The starting design is a nanobody of 126 residues, directed against 7,8-dihydroneopterin aldolase from Sulfurivirga, an enzyme of folate biosynthesis. Residues are numbered sequentially along each chain shown, rather than by an antibody convention.

Target sequence: MQAQTPMDRIFIEQLEVKCIIGILPWEKQVPQPLRFDIELLLPLRAAGEENDLSKTVDYAEVAQRIESLLSTPHELIETVAEKVCHALLSTYPAVQQVHLRVHKPAAVQAARSVGVEIWRGR

Starting nanobody sequence: QVQLQESGGGLVQAGGSLTLSCAVSGLTSGALVNGWFRQAPGKEREFVAAIYRSGDGKYYTDSVKGRFTISRDNAKNTVFLQMNSLKPEDTAVYYCAAVTFDSGSYTSSHTSKEYWGQGTQVTVSS

Predicted complex (target, then binder):
Amino acid sequence: MQAQTPMDRIFIEQLEVKCIIGILPWEKQVPQPLRFDIELLLPLRAAGEENDLSKTVDYAEVAQRIESLLSTPHELIETVAEKVCHALLSTYPAVQQVHLRVHKPAAVQAARSVGVEIWRGR
Amino acid sequence: QVQLQESGGGLVQAGGSLTLSCAVSGLTSGALVNGWFRQAPGKEREFVAAIYRSGDGKYYTDSVKGRFTISRDNAKNTVFLQMNSLKPEDTAVYYCAAVTFDSGSYTSSHTSKEYWGQGTQVTVSS
């Protein structure tokens, strides 16, 4: 069985954002890190061959949008993951799929990290 | 039995410095996060600074960034708050806190184990 050729992607690894996240009383008062691994699946050939910024996505802007989304408190990292994917798909019409991992490294004392991983597309 | 004991408070002139200490006993494996909070008369208690157990960093409220530094000596189970360039607005009772999960009670429940000291007064005169 042949898998389809993987689509081009833009990636951001381990983007750290200081935020208020969680359901526990202390989590509502004390900032903690979330870390994001993001892949935006879109065709990149035209942007590259034509040197055309309008045919790609500005990864610095992606990072800023995620930081802005987390400037308000959230309870569930599942909700954060959904909001990030929705915002990126809404903002960047060329993006066909977002692959996102959200890490909450301080959530479980005995674990190095816990998190969620989602895929969302058009 | 977990106990947190603050020390180092006192009266200081504006622009001066103080170091607060918080001795933590009864937490042999350490806390997930240690923090400092403060409460001025007639105000709600507010977050000042936090330090996470491993590599996850230090965090400060905006009004103290660049002036206060949180640190921890794990060998002595002691948490410190270095306060420099103090302002009259920093006058408050400072509380240290530790947060952990009871290892026998790890659940999806909304409970956490929060431990608080008795507080130490910091007064900054102009």
């Amino acid at each position: 069985m042949q898998a389809q050729t993987p689509m081009d992607r833009i990636f951001i690894e381990q983007l750290e954002v200081k935020c208020i996240i969680g359901i526990l009383p202390w989590e509502k008062q004390v900032p903690q890190p979330l870390r994001f691994d993001i892949e935006l699946l879109l065709p990149l050939r035209a942007a590259g061959e034509e040197n055309d910024l309008s045919k790609t996505v500005d990864y610095a802007e992606v990072a800023q949008r995620i930081e802005s989304l987390l400037s308000t408190p959230h309870e569930l990292i599942e909700t954060v993951a959904e909001k990030v994917c929705h915002a990126l798909l809404s903002t960047y019409p060329a993006v066909q799929q977002v692959h996102l991992r959200v890490h909450k490294p301080a959530a479980v004392q005995a674990a190095r990290s816990v998190g969620v991983e989602i895929w969302r597309g058009r | 039995q977990v106990q947190l004991q603050e020390s180092g408070g006192g009266l200081v002139q504006a622009g001066g410095s103080l170091t607060l200490s918080c001795a933590v006993s009864g937490l042999t494996s350490g806390a997930l996060v240690n923090g400092w909070f403060r409460q001025a008369p007639g105000k709600e208690r507010e977050f000042v600074a936090a330090i996470y157990r491993s590599g996850d960093g230090k965090y400060y409220t905006d009004s103290v960034k660049g002036r206060f530094t949180i640190s921890r000596d794990n060998a002595k189970n002691t948490v410190f708050l270095q306060m420099n360039s103090l302002k009259p607005e920093d006058t408050a009772v400072y509380y240290c806190a530790a947060v952990t999960f009871d290892s026998g009670s790890y659940t999806s429940s909304h409970t956490s184990k929060e431990y608080w000291g008795q507080g130490t007064q910091v007064t900054v005169s102009s």

All structures and outcomes here are computed rather than measured, so every effect on binding is a prediction.

The nanobody sits over the target's stretch from Ile23 to Arg35 and the neighbouring loop that carries Ala106 and Gln109. Binder residues Leu32 and Val33 in CDR1, Tyr52 in CDR2 and Val99 in CDR3 gather around the target's Trp26, while the framework residues Phe37 and Phe47 cover the target's Val30. At the CDR2 end, the binder's Asp56 forms a salt bridge with the target's Arg35. At the CDR3 end, the binder's Phe101 and His110 rest against the target's Leu24 and Ile23, respectively.

The first step is Y59D, and the binder with this substitution should, by prediction, bind the target less avidly than the starting design. Tyr59 in CDR2 lies against the target's Lys18 and Pro33, where a flat ring suits the lysine's hydrocarbon stem and the proline's ring. With aspartate, the complex can no longer be modelled with confidence. A negative charge near a lysine might look attractive, but it probably cannot make up for the lost surface. The starting design is retained.

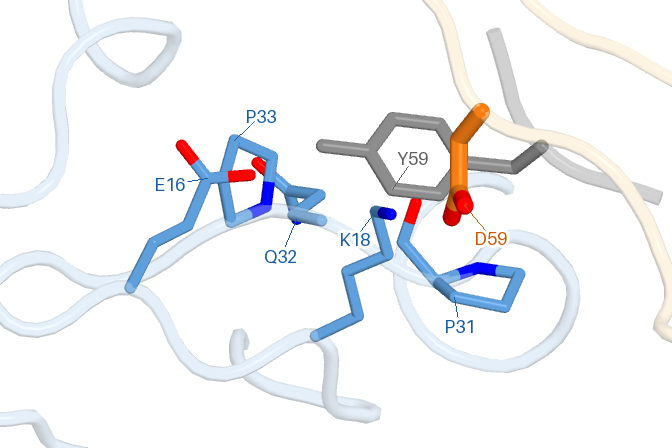
Y59D beside target residues Glu16, Lys18, Pro31 and Pro33, with the old side chain in gray, the new one in orange and the target's residues in blue. Each close-up shows one of several predicted models, with close polar atoms joined by dashes; the text follows the consensus of the predictions, so the two can differ.

With T111F in CDR3, the modelled association of the binder with the target seems to deteriorate. Thr111 only grazes the target's Leu24, and the phenylalanine variant has no reliable placement. So slight a contact does not explain the result, although a bulky ring could disturb the shape of the loop. Threonine stays.

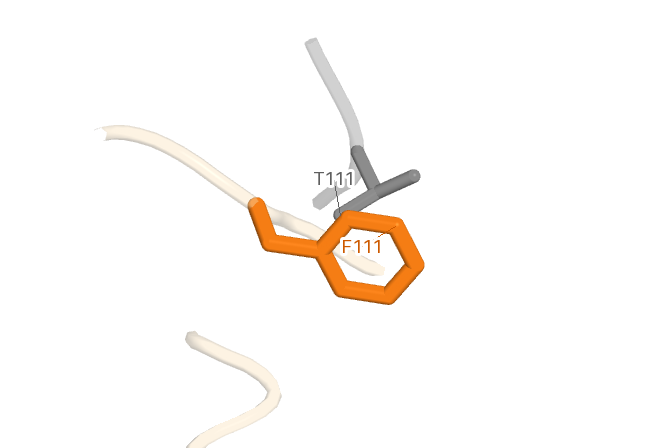
T111F, with no target residue near enough to be drawn.

For binding to the target, Y106S is predicted to be roughly neutral. Tyr106 in CDR3 brushes the target's Val108, Gln109 and Ala110, whereas serine makes no lasting contact. The salt bridge from the binder's Asp56 to the target's Arg35 also disappears, which suggests that neither it nor the ring contributes much in this design. The substitution is not carried forward.

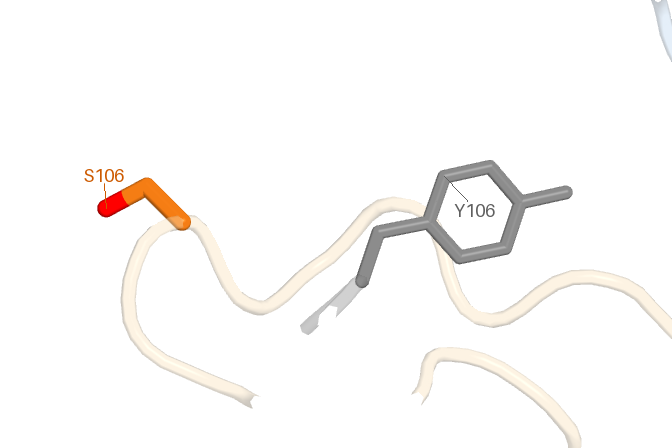
Y106S, with the old binder laid onto the new pose and no target residue near enough to be drawn.

The S112A form of the binder is expected to grip the target less tightly. Ser112 in CDR3 lies at the edge of the target's Leu24, Pro25 and Trp26, and with alanine the binder's position becomes uncertain. Since alanine is essentially serine without its hydroxyl, that polar group may matter more than these light contacts imply. Serine is kept.

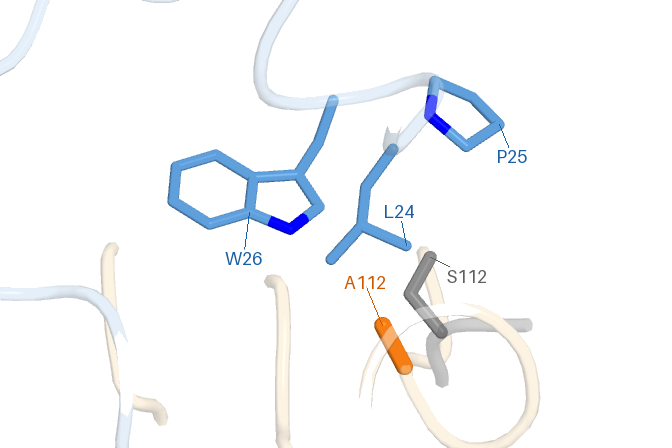
S112A beside target residues Leu24, Pro25 and Trp26.

The binder with S112L is predicted to bind less avidly than the best design so far, still the starting one. Leucine offers more hydrophobic surface to the same nonpolar target residues, yet again no dependable pose emerges. Because both a small and a larger nonpolar side chain fare worse, the position probably favors serine's polarity, and it is left unchanged.

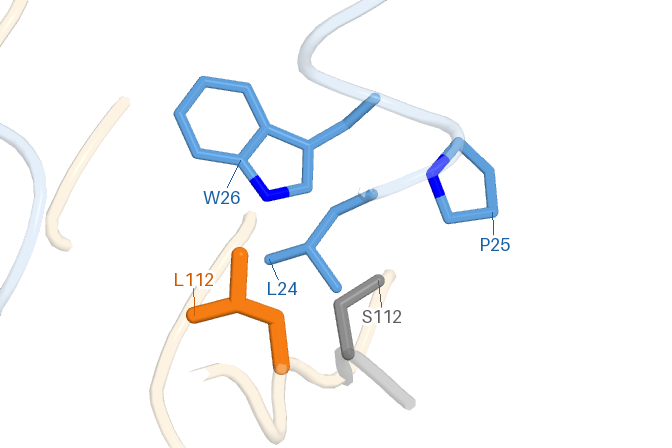
S112L beside target residues Leu24, Pro25 and Trp26, with the variant laid onto the earlier design's pose.

With F101G, the computed association improves greatly. The binder gives up the packing of Phe101 on the target's Leu24, and the backbone of Gly101 instead forms a hydrogen bond with the target's Gln109. The neighbouring binder residue Asp102 now packs against the target's Val108 and bonds to the backbone of Gln109, while the binder's Leu32 reaches the target's Ala106. Removing the ring probably gives CDR3 the room or flexibility to settle against this target loop. This variant becomes the best design so far.

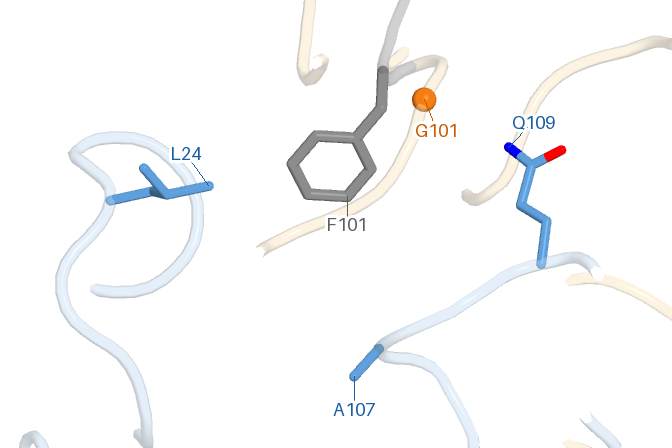
F101G beside target residues Leu24, Ala107 and Gln109.

Taken together, L32I and G101Y are predicted to be detrimental to binding. Leu32 in CDR1 spans the target's Trp26, Ala106 and Gln109, but isoleucine, which branches closer to the backbone, reaches only Gln109. Tyr101 leans on the target's Leu24 and Ala107 and lacks glycine's backbone bond to Gln109. The binder's Asp102 loses its hold on the target loop, and its Ser103 loses a hydrogen bond to the target's Glu27, although Tyr52 picks up the target's Pro33. A ring at 101 may again be obstructing CDR3, but the effects of the two substitutions cannot be separated. Neither is kept.

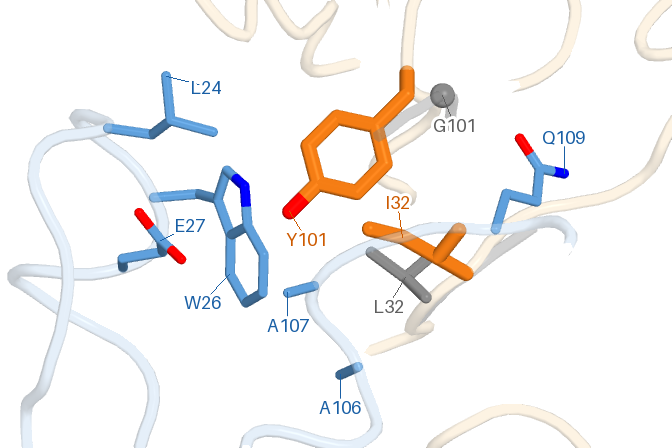
L32I and G101Y beside target residues Leu24, Trp26, Glu27, Ala106, Ala107 and Gln109.

The V33W form of the binder is predicted to grip the target more tightly. Val33 in CDR1 touches only the target's Trp26, whereas tryptophan extends across both Trp26 and Val30. The broad indole ring probably covers this hydrophobic patch more completely, outweighing the loss of a backbone hydrogen bond from the binder's Gly55 to the target's Arg35. V33W joins F101G in the best design so far.

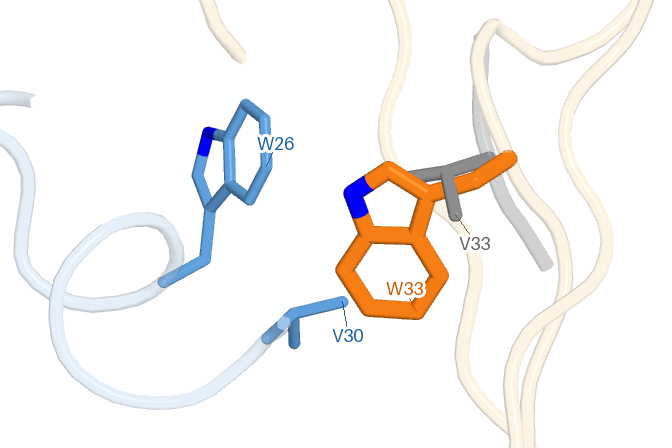
V33W beside target residues Trp26 and Val30.

The binder with Y52F and D56I, both in CDR2, is expected to bind more avidly than the best design so far. Phe52 gives up tyrosine's contacts with the target's Pro31, including a hydrogen bond to its backbone, but keeps Gln32 and Ala106 and adds Trp26 and Val30. Ile56 trades the salt bridge with the target's Arg35 for packing on Pro33, Pro105 and Ala106, and its backbone bonds to Arg35.

Nearby, the binder's Arg53 gains hydrogen bonds to the target backbone at Pro105 and Val108, and Gly55 recovers its bond to Arg35, while Glu114 slips off the target's Trp26. Nonpolar side chains plausibly suit this proline-rich surface and let CDR2 sit closer, though neither substitution can be credited alone. Both are carried forward.

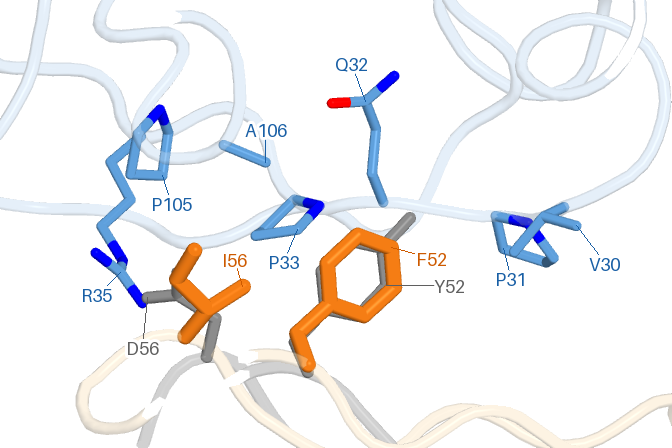
Y52F and D56I beside target residues Val30, Pro31, Gln32, Pro33, Arg35, Pro105 and Ala106.

With G30Y and V99I, the modelled association seems to weaken. Gly30 in CDR1 only skims the target's Gln109, and Tyr30 makes a backbone hydrogen bond to it. Ile99 in CDR3 packs against the target's Trp26, as valine does. These contacts do not account for the decline, nor show which substitution causes it, and both are dropped.

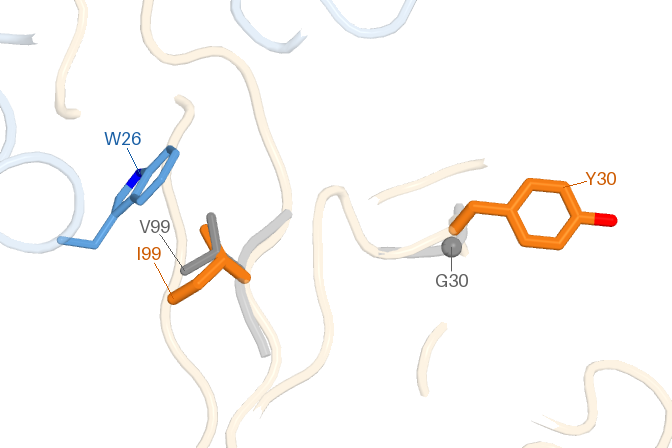
G30Y and V99I, with target residue Trp26.

For binding to the target, Y106F is computed to be about neutral. In the best design so far, the binder's Tyr106 forms a hydrogen bond with the target's Glu78. Phenylalanine lacks the hydroxyl and makes only a glancing contact with the target's Ile23. Together with the earlier serine variant, this suggests a tolerant position whose hydrogen bond adds little, perhaps because water competes for it. Tyrosine remains.

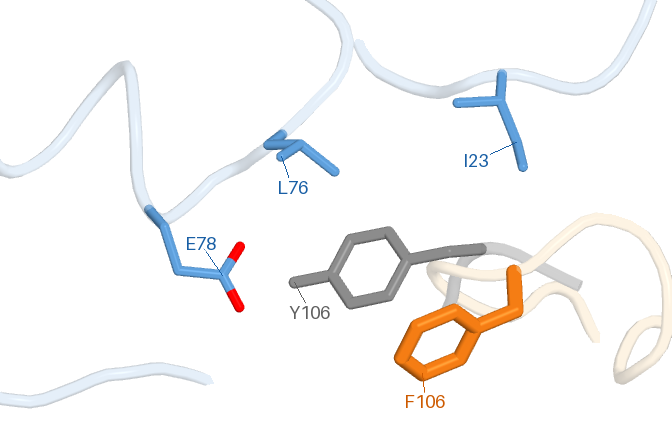
Y106F beside target residues Ile23, Leu76 and Glu78.

The form of the binder carrying G101S and S112F is predicted to grip the target far less tightly. Ser101 keeps the backbone bond to the target's Gln109 and also packs against it. Phe112 rests on the target's Leu24 and Trp26, replacing the hydrogen bond that Ser112 makes to Trp26 in the best design so far.

Elsewhere, the binder's Gly30 gains a backbone bond to Gln109, but its Arg53, Tyr59 and Asp102 lose their packing on the target's Gln109, Pro31 and Val108, respectively. The result fits both a preference for serine at 112 and a lack of room at 101, without distinguishing between them. Both substitutions are discarded.

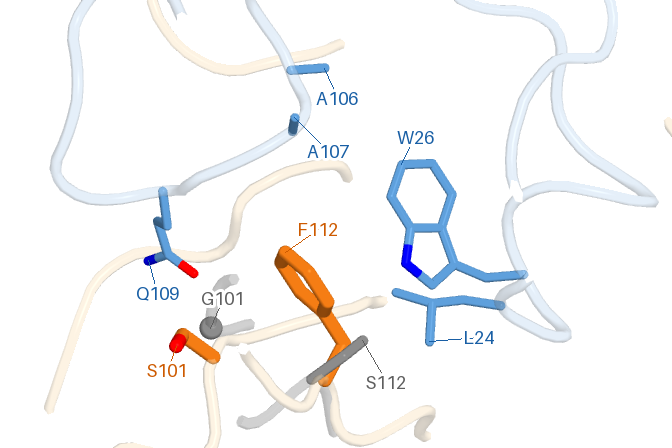
G101S and S112F beside target residues Leu24, Trp26, Ala106, Ala107 and Gln109.

The binder with S103K is expected to bind about as avidly as the best design so far. Ser103 in CDR3 touches the target's Leu24 and pairs backbone to backbone with its Ala107, whereas lysine has no persistent contact. The binder's Arg53 and Asp102 also lose contacts with the target's Val108 and Gln109, while Gly30 gains a backbone bond to Gln109. The contacts do not explain why these losses cost so little. Serine is retained.

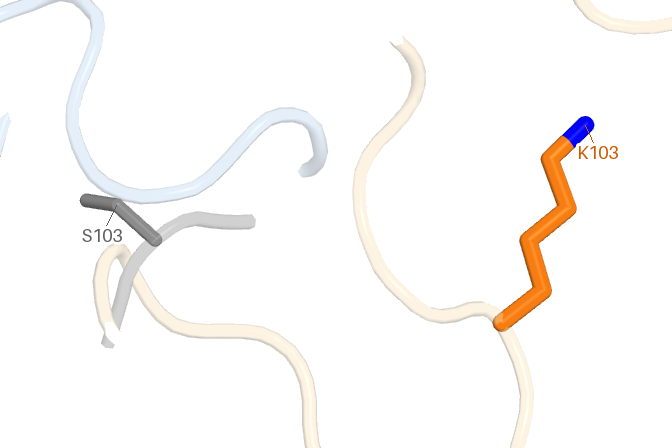
S103K, with the old binder laid onto the new pose and no target residue near enough to be drawn.

With W33S, the predicted association deteriorates sharply. Trp33 covers the target's Trp26 and Val30, but serine keeps in touch with neither. The binder's Glu114 returns to Trp26, and its Tyr59 loses the target's Pro31. The order of tryptophan, valine and serine at this position suggests that the patch rewards a large hydrophobic surface. Tryptophan stays.

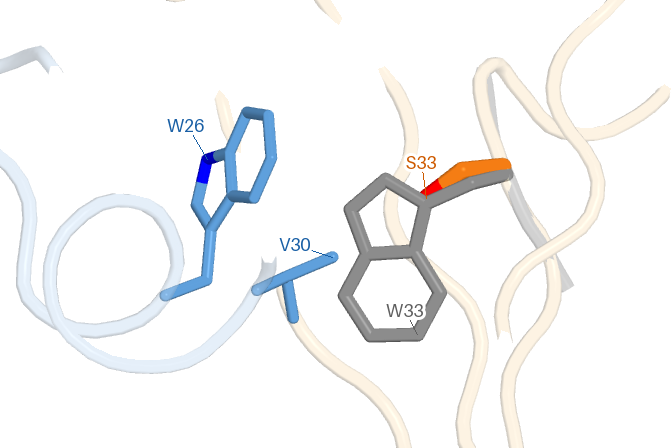
W33S beside target residues Trp26 and Val30.

For binding to the target, F52V is predicted to be strongly detrimental. Phe52 contacts the target's Trp26, Val30, Gln32 and Ala106, linking the hydrophobic patch to the adjacent loop. With valine, no trustworthy pose is found. Valine is also nonpolar, so what is missing is probably the reach and flat face that phenylalanine and tyrosine share. The substitution is rejected.

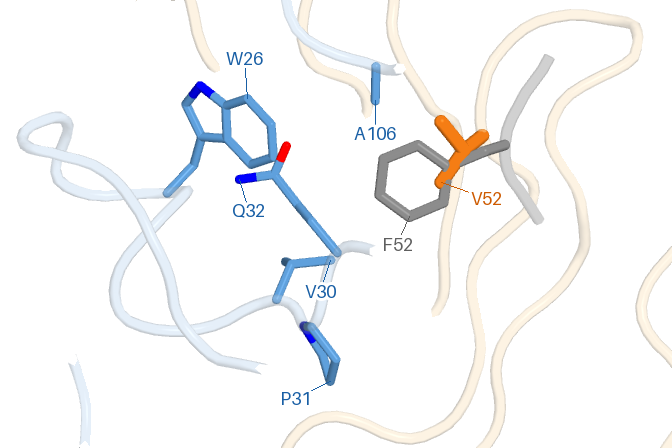
F52V beside target residues Trp26, Val30, Pro31, Gln32 and Ala106.

The best design overall carries V33W, Y52F, D56I and F101G. It is predicted to bind far better than the starting nanobody, although its interface is modelled with only moderate confidence.

Final nanobody sequence: QVQLQESGGGLVQAGGSLTLSCAVSGLTSGALWNGWFRQAPGKEREFVAAIFRSGIGKYYTDSVKGRFTISRDNAKNTVFLQMNSLKPEDTAVYYCAAVTGDSGSYTSSHTSKEYWGQGTQVTVSS

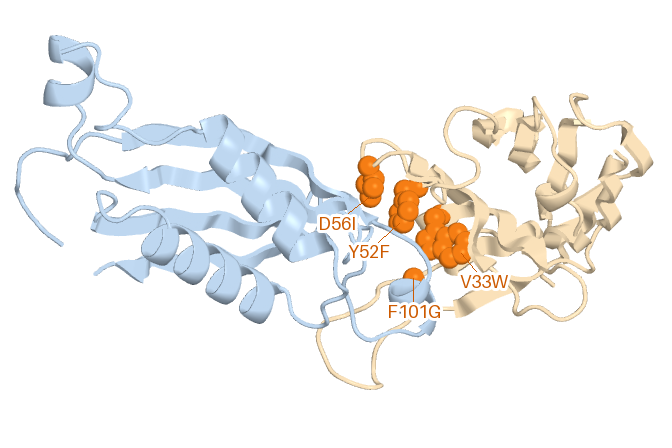
The whole final complex, with the target in pale blue, the binder in pale orange and the side chains that differ from the start as orange spheres.

The predictions favor a binder that covers the target's Trp26 and Val30 with large aromatic side chains, tryptophan at 33 and phenylalanine at 52, surrounded by Leu32, Phe37, Phe47 and Val99. Along the target's Pro33, they favor tyrosine at 59 and, in combination with Phe52, isoleucine at 56. Against the target loop from Pro105 to Gln109, they favor glycine at 101, which appears to let CDR3 approach and form backbone hydrogen bonds. Serine is preferred at 112, where it can bond to the target's Trp26, while binder positions 103 and 106 tolerate the changes tried. The models argue against small side chains at 33 and 52, aspartate at 59, rings at 101 and 111, and nonpolar replacements at 112.